Interviewer: The target is bacterial S-adenosylmethionine decarboxylase: MTSHNQVNSTQAPWGQHLVLDFNGCSKELLSNKENILNWSKELVEAIDMVAYGEPIIEHFATHSHEAAGYTLLQMIETSNIAAHFAENIGQAYIDVFSCKAFDVEVALEVCKKYFNPAKFNMHSMDRGFHKNDQAGERNFSKEVQNEQAA

The starting minibinder is: SLEERILALLDLNPEISDPESPAFTPRQQRARAIQIEVLRRLARRYEELRRSGASPEEIEDVRNRIQLILENAFKVSPEEFEELMREVQ

Modelled complex:
Amino acid sequence: MTSHNQVNSTQAPWGQHLVLDFNGCSKELLSNKENILNWSKELVEAIDMVAYGEPIIEHFATHSHEAAGYTLLQMIETSNIAAHFAENIGQAYIDVFSCKAFDVEVALEVCKKYFNPAKFNMHSMDRGFHKNDQAGERNFSKEVQNEQAA
Amino acid sequence: SLEERILALLDLNPEISDPESPAFTPRQQRARAIQIEVLRRLARRYEELRRSGASPEEIEDVRNRIQLILENAFKVSPEEFEELMREVQ
């Protein structure tokens, strides 16, 4: 499948990257393989993406208490979803990268539904080069935080 | 309001927009409900930004996000979207 963008030829970026850090999640939700699999499938649906094959999900990093947990990789036809669930410290680290545009708030709401974080950081970045000669210099993190550690 | 106009537009095609439609799996129903809630929030934000005199860039960003969801998830045509937004503007 080669339908990878509906980029407007004037100002639209090549791609979009959402980065989420979750804290205060329960170990039950972060260590439940079926919860993580269901999350990835609903996320793909909600942001109107097309899964490319089944997700790869493995539990590893068991040599480190703070790092141990599931990693999920789901190829989508327009790039990928990646996440690591540090179950023992109640944290999740989620990446959604796509050259097809998606709404970050839709993605965020799905993620919050499945992992119920007490706090989160959100970074949304345009990927690619601007049409003018300042390529790359206008692609900066856009930080929207609904909750912040006191 | 834009929110009311969006919801009315969605009601014209309930097979796509109604979460209880038999055309949807349970997963699709849940994803659709989230999309609708985000659309409602974006519509209210759009009107607030316009009322407050926010920058054209902020207003255009919200407009584009509403368009994205409506076209991708709810199959609203570009022409239908432009008509929807013309009556608000």

All structures and binding outcomes here are computed, and none is backed by experiment.

The first candidate is binder mutation Gln35Ile, replacing a glutamine on helix 2 that hydrogen-bonds to the backbone of target Ala46. What happens?

Designer: It is predicted to diminish binding sharply. No reliable binding arrangement emerges, plausibly because isoleucine's side chain cannot supply that hydrogen bond.

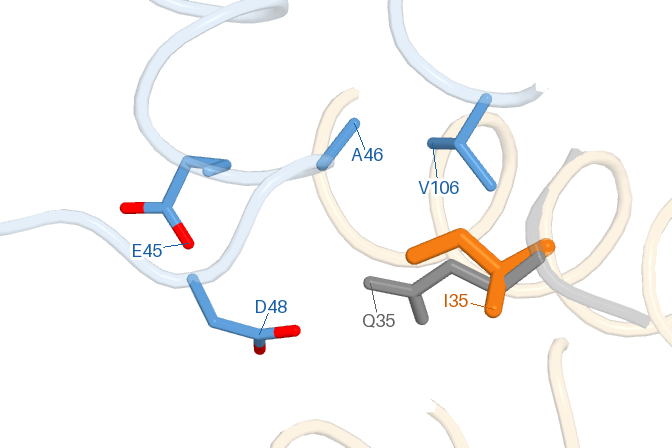
Gln35Ile overlaid on the earlier pose near target Ala46 and Asp48, with the old side chain gray, the new one orange and target residues blue. Each close-up shows one of several predicted models, with close polar atoms joined by dashes; the text counts only contacts that most of the models share.

Interviewer: What about Ala31Val with Leu68Val? Ala31, on helix 2, rests against target Glu45 and Ala46, while Leu68, on helix 3, meets target Ala101 and Phe102.

Designer: The calculation strongly disfavors the pair and cannot place the binder with confidence. Crowding at 31 or lost reach at 68 could be responsible.

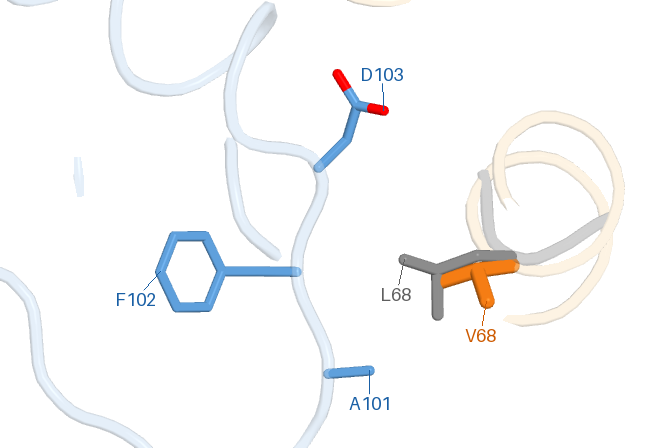
Leu68Val overlaid on the earlier pose beside target Ala101 and Phe102.

Interviewer: And Ile69His, where helix 3 touches target Asp103 and Val106?

Designer: Predicted binding falls steeply. The docking becomes uncertain, perhaps because a polar ring is a poor substitute for a hydrocarbon against Val106.

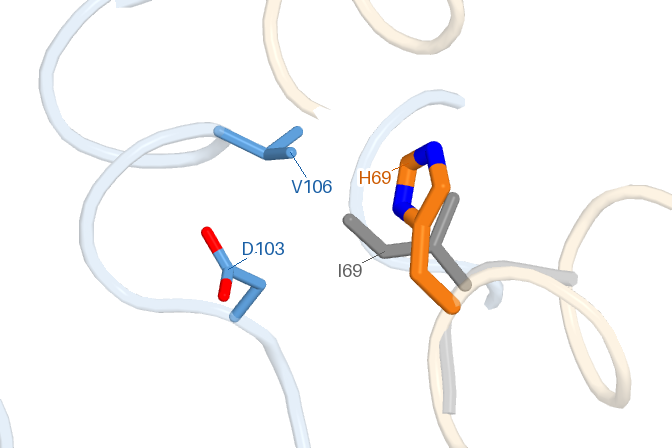
Ile69His overlaid on the earlier pose near target Asp103 and Val106.

Interviewer: Val38Ile enlarges a helix 2 residue lying against target Glu105 and Val106. How does it fare?

Designer: It is heavily disfavored by the calculation, so the starting design remains the current lead. No dependable complex appears, suggesting little room for another carbon.

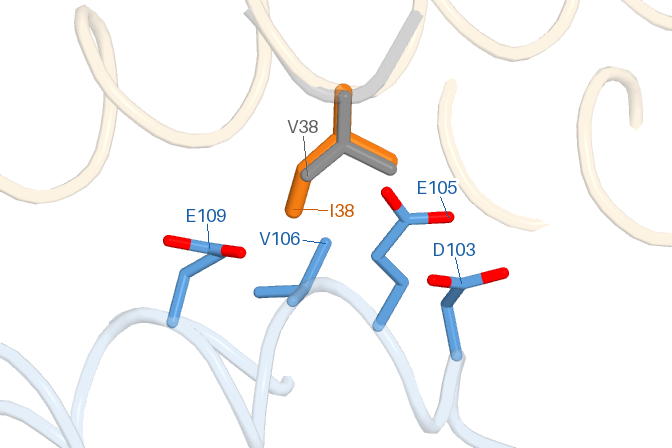
Val38Ile overlaid on the earlier pose beside target Glu105 and Val106.

Interviewer: What does Ile34Val do, where helix 2 contacts target Val106 and Val110?

Designer: It is predicted to boost binding and becomes the current lead. Valine touches the same residues, so the contacts alone don't explain the gain; the smaller side chain may settle more comfortably.

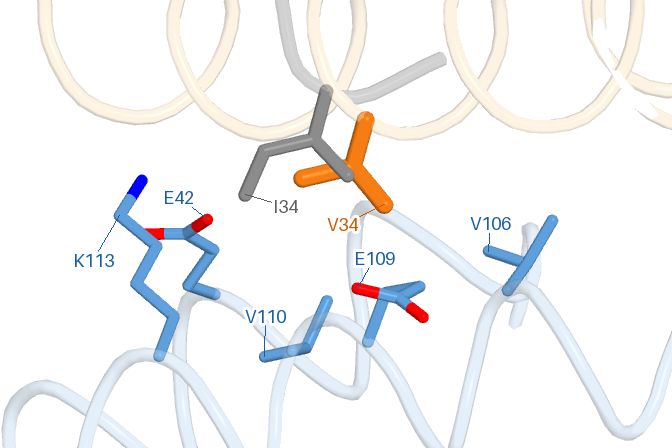
Ile34Val facing target Val106 and Val110.

Interviewer: How about Gln28Lys? That helix 2 glutamine only grazes target Glu45.

Designer: The calculation favors it, and it joins Val34 in the current lead. Lysine lies against Glu45 and forms a salt bridge, the likely source of the gain.

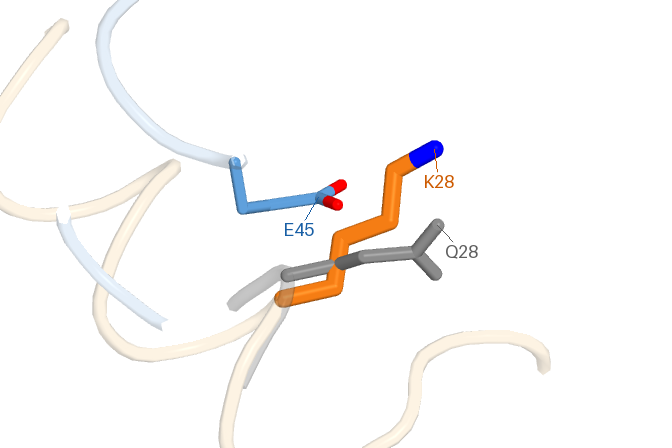
Gln28Lys beside target Glu45.

Interviewer: Arg65Asn replaces a helix 3 arginine that forms salt bridges with target Asp103 and Glu105. What follows?

Designer: A large drop in predicted binding. The binder's placement is unresolved, probably because short, neutral asparagine cannot pair with that acidic patch.

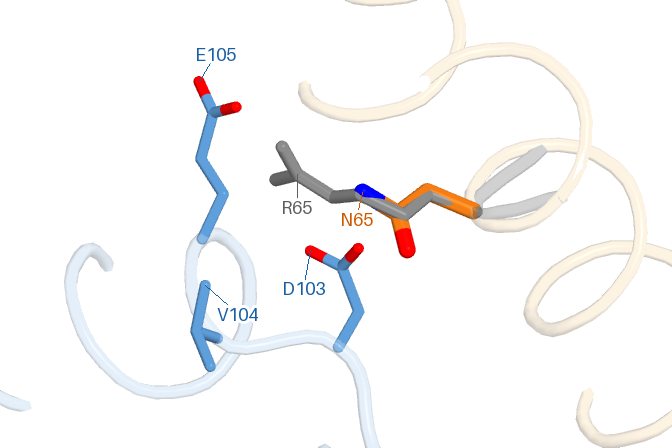
Arg65Asn overlaid on the earlier pose near target Asp103 and Glu105.

Interviewer: And Asn64Thr next door, where asparagine hydrogen-bonds to target Asn8?

Designer: The calculation strongly disfavors it, yielding no trustworthy pose. Threonine is shorter and branched, so it may miss that bond.

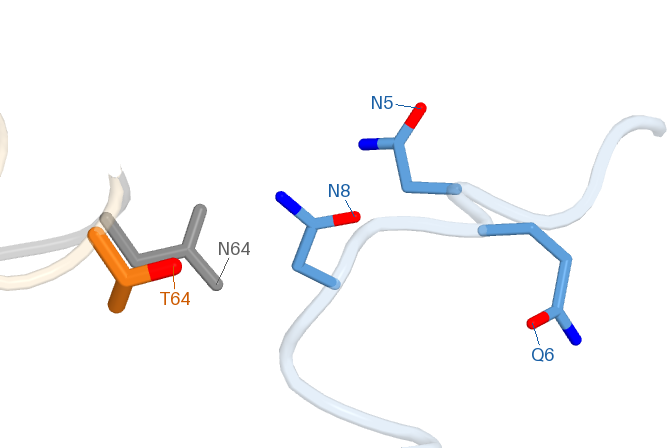
Asn64Thr near target Asn5, Gln6 and Asn8.

Interviewer: Glu71Val on helix 3 comes with Glu82Gln on helix 4. Neither glutamate touches the target consistently. What is the result?

Designer: Predicted binding is essentially unchanged, and neither mutation is kept. The new residues make no lasting contact either, although binder Ile69 loses touch with target Val106.

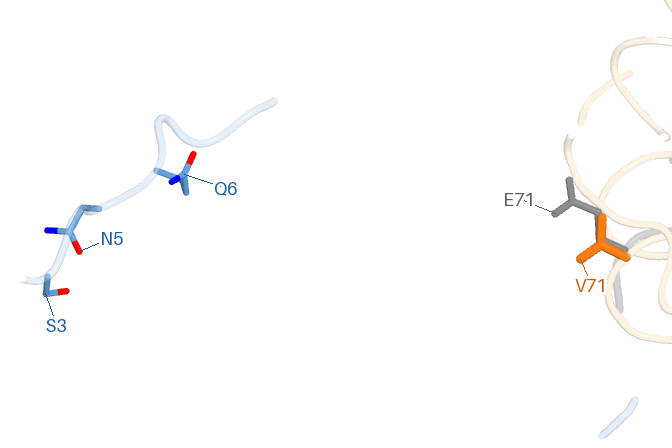
Glu71Val with target Ser3, Asn5 and Gln6.

Interviewer: What of Ala31Arg with Ile69Leu? The alanine meets target Glu45 and Ala46, the isoleucine target Asp103 and Val106.

Designer: Together they are predicted to diminish binding greatly, leaving no convincing complex. Arginine may be too bulky despite the nearby acid, but leucine's share is unknown.

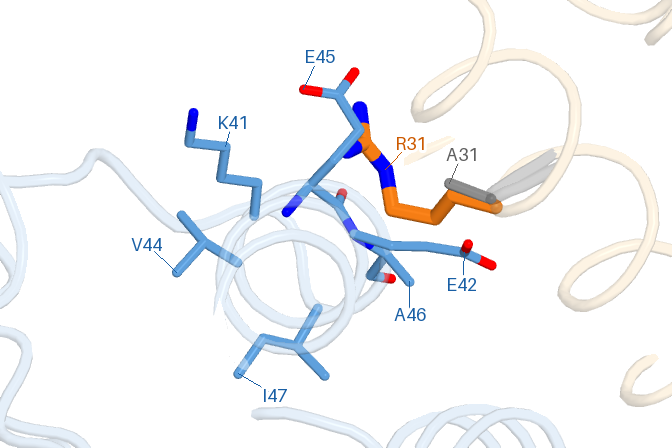
Ala31Arg overlaid on the earlier pose near target Glu45 and Ala46.

Interviewer: Leu42Tyr changes a helix 2 residue that just brushes target Asp103 and Glu105. How does that go?

Designer: It is favored by the calculation and enters the current lead. Tyrosine rests on both residues and hydrogen-bonds to Asp103. Its reach and polar tip apparently outweigh the salt bridges lost between binder Arg41 and target Glu105, and between binder Arg65 and target Asp103.

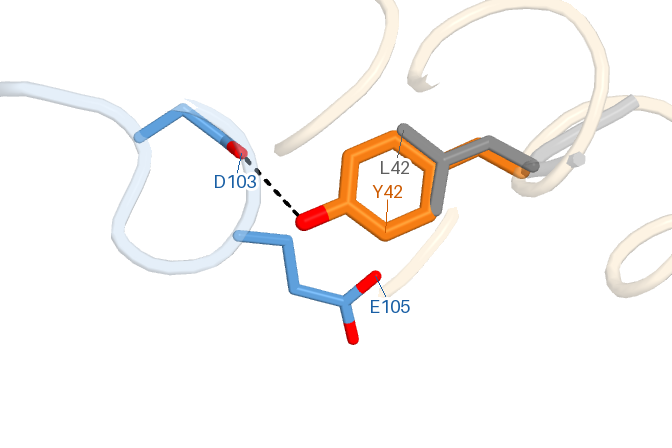
Leu42Tyr beside target Asp103 and Glu105.

Interviewer: What about Ala31Thr alone, at the contact with target Glu45 and Ala46?

Designer: Expected binding diminishes sharply, and the docking is unreliable. With no accompanying mutation, this suggests that even a small branched side chain crowds the site.

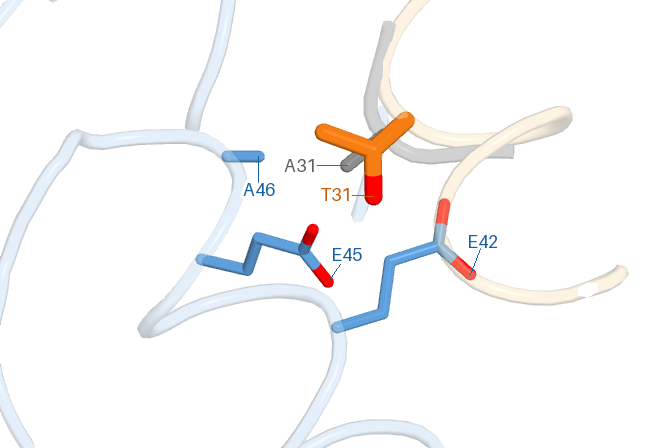
Ala31Thr near target Glu42, Glu45 and Ala46.

Interviewer: And Ala73Arg, where helix 3 lightly touches target Asp48?

Designer: The calculation disfavors it by a wide margin. No clear pose results, so arginine's bulk may cost more than its attraction to aspartate offers.

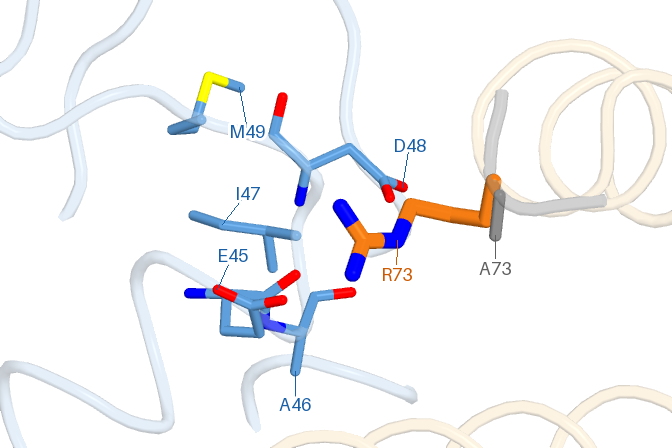
Ala73Arg overlaid on the earlier pose near target Asp48.

Interviewer: Another candidate combines Ile36Leu on helix 2 with Glu71Val. Neither original residue holds a target contact. What happens?

Designer: The pair is predicted to boost binding, and both join the current lead. They still make no regular contact, but binder Gln35 now rests against target Ala46 and hydrogen-bonds to target Asp48. The effect seems indirect, and neither mutation can be credited alone.

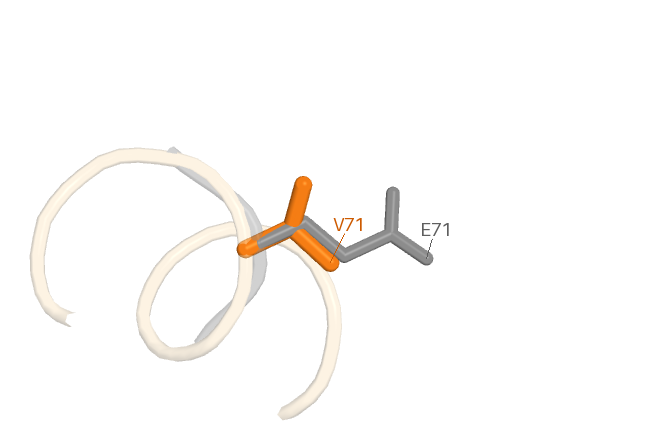
Glu71Val, with no target residue close enough to draw.

Interviewer: How does Val34Gln fare, given that valine sits on target Val106 and Val110?

Designer: It is strongly disfavored by the calculation. The binder shifts, and glutamine contacts target Glu109 instead. A polar amide probably suits the hydrophobic patch less than either valine or isoleucine.

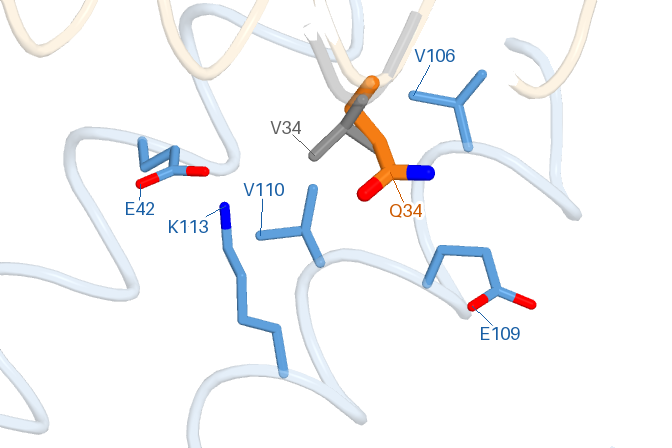
Val34Gln near target Val106, Glu109 and Val110.

Interviewer: And Leu68Trp? In the current lead, that leucine touches target Ala101, Phe102 and Asp103.

Designer: Modelled binding drops substantially. Tryptophan keeps those contacts, but target Asp48 loses its hydrogen bond with binder Gln35 and its contact with binder Asn72. The large ring may nudge the neighboring interface apart.

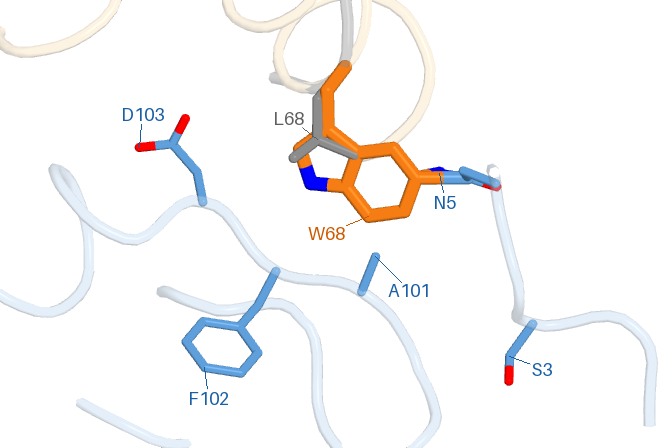
Leu68Trp beside target Ala101, Phe102 and Asp103.

Interviewer: What does Ala31Leu do where alanine meets target Glu45 and Ala46?

Designer: It is predicted to diminish binding severely. The binder finds no assured position, suggesting that hydrophobicity cannot make up for excess size here.

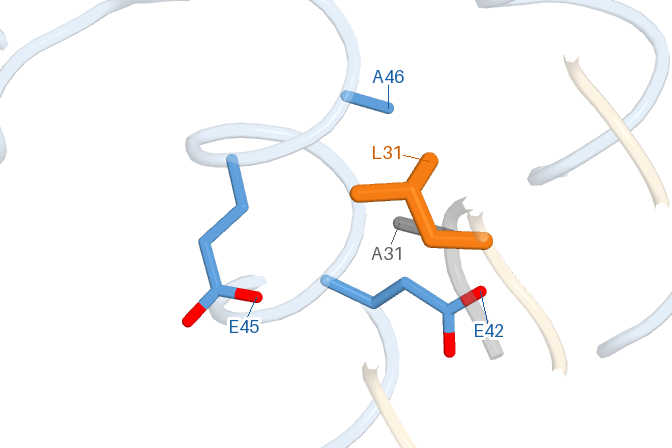
Ala31Leu near target Glu42, Glu45 and Ala46.

Interviewer: And Ala31Met, at that same contact?

Designer: The calculation heavily disfavors it too, again without a credible complex. Even a flexible chain seems too large, consistent with every replacement tried at 31.

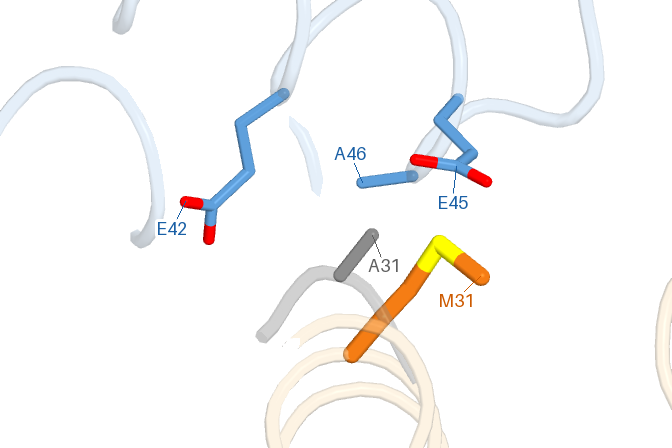
Ala31Met near target Glu42, Glu45 and Ala46.

Interviewer: What about Arg27Gln with Arg41Lys, both on helix 2? Arg27 lies against target Glu42, Glu45 and the similarly charged Lys41, while binder Arg41 leans on target Glu109 and forms a salt bridge.

Designer: Predicted binding stays about level, and the current lead stands. Gln27 only skims target Lys41 and Glu42, and the new lysine hardly reaches Glu109, while binder Arg30 gains packing against Glu42. That gain and reduced repulsion may offset the losses.

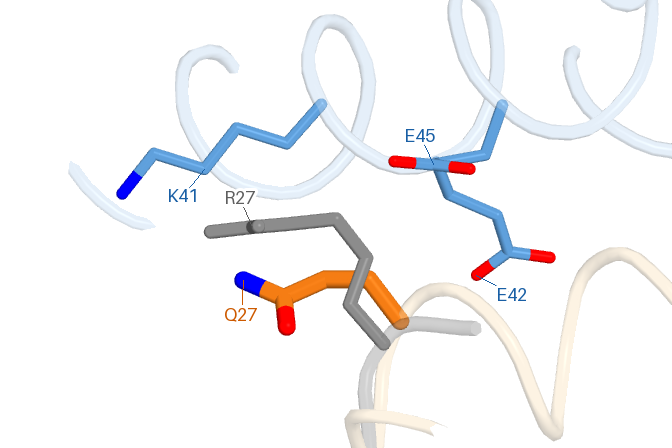
Arg27Gln near target Lys41, Glu42 and Glu45.

Interviewer: Which design comes out best overall?

Designer: The one carrying Gln28Lys, Ile34Val, Ile36Leu, Leu42Tyr and Glu71Val. The calculation favors it far above the start and models its interface confidently. Its sequence is: SLEERILALLDLNPEISDPESPAFTPRKQRARAVQLEVLRRYARRYEELRRSGASPEEIEDVRNRIQLILVNAFKVSPEEFEELMREVQ

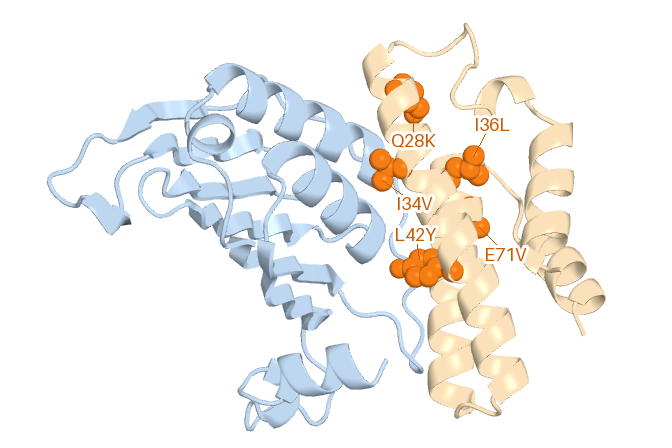
The final complex, with the target pale blue, the binder pale orange and side chains that differ from the start as orange spheres.

Interviewer: So what does this target want from a binder?

Designer: The predictions favor compact side chains where binder helix 2 meets the target's helices: alanine at 31 against target Glu45 and Ala46, and valines at 34 and 38 around target Val106. On helix 3, they favor keeping the medium-sized hydrophobic Leu68 and Ile69 against the target loop from Ala101 to Asp103.

Around that packing, they favor well-placed polar partners for a largely acidic surface. Binder Gln35 hydrogen-bonds to target Ala46 and Asp48, binder Tyr42 to target Asp103, and binder Asn64 appears worth retaining. Positive residues at binder positions 28, 30 and 65 pair with target Glu45, Glu42 and Glu105, respectively, whereas the arginines at 27 and 41 tolerate the joint replacement tried.

The predictions argue against enlarging 31 or 38, putting tryptophan at 68 or arginine at 73, making 34 or 69 polar, and giving up Gln35 or Arg65. Added positive charge seems to help only where the side chain also fits.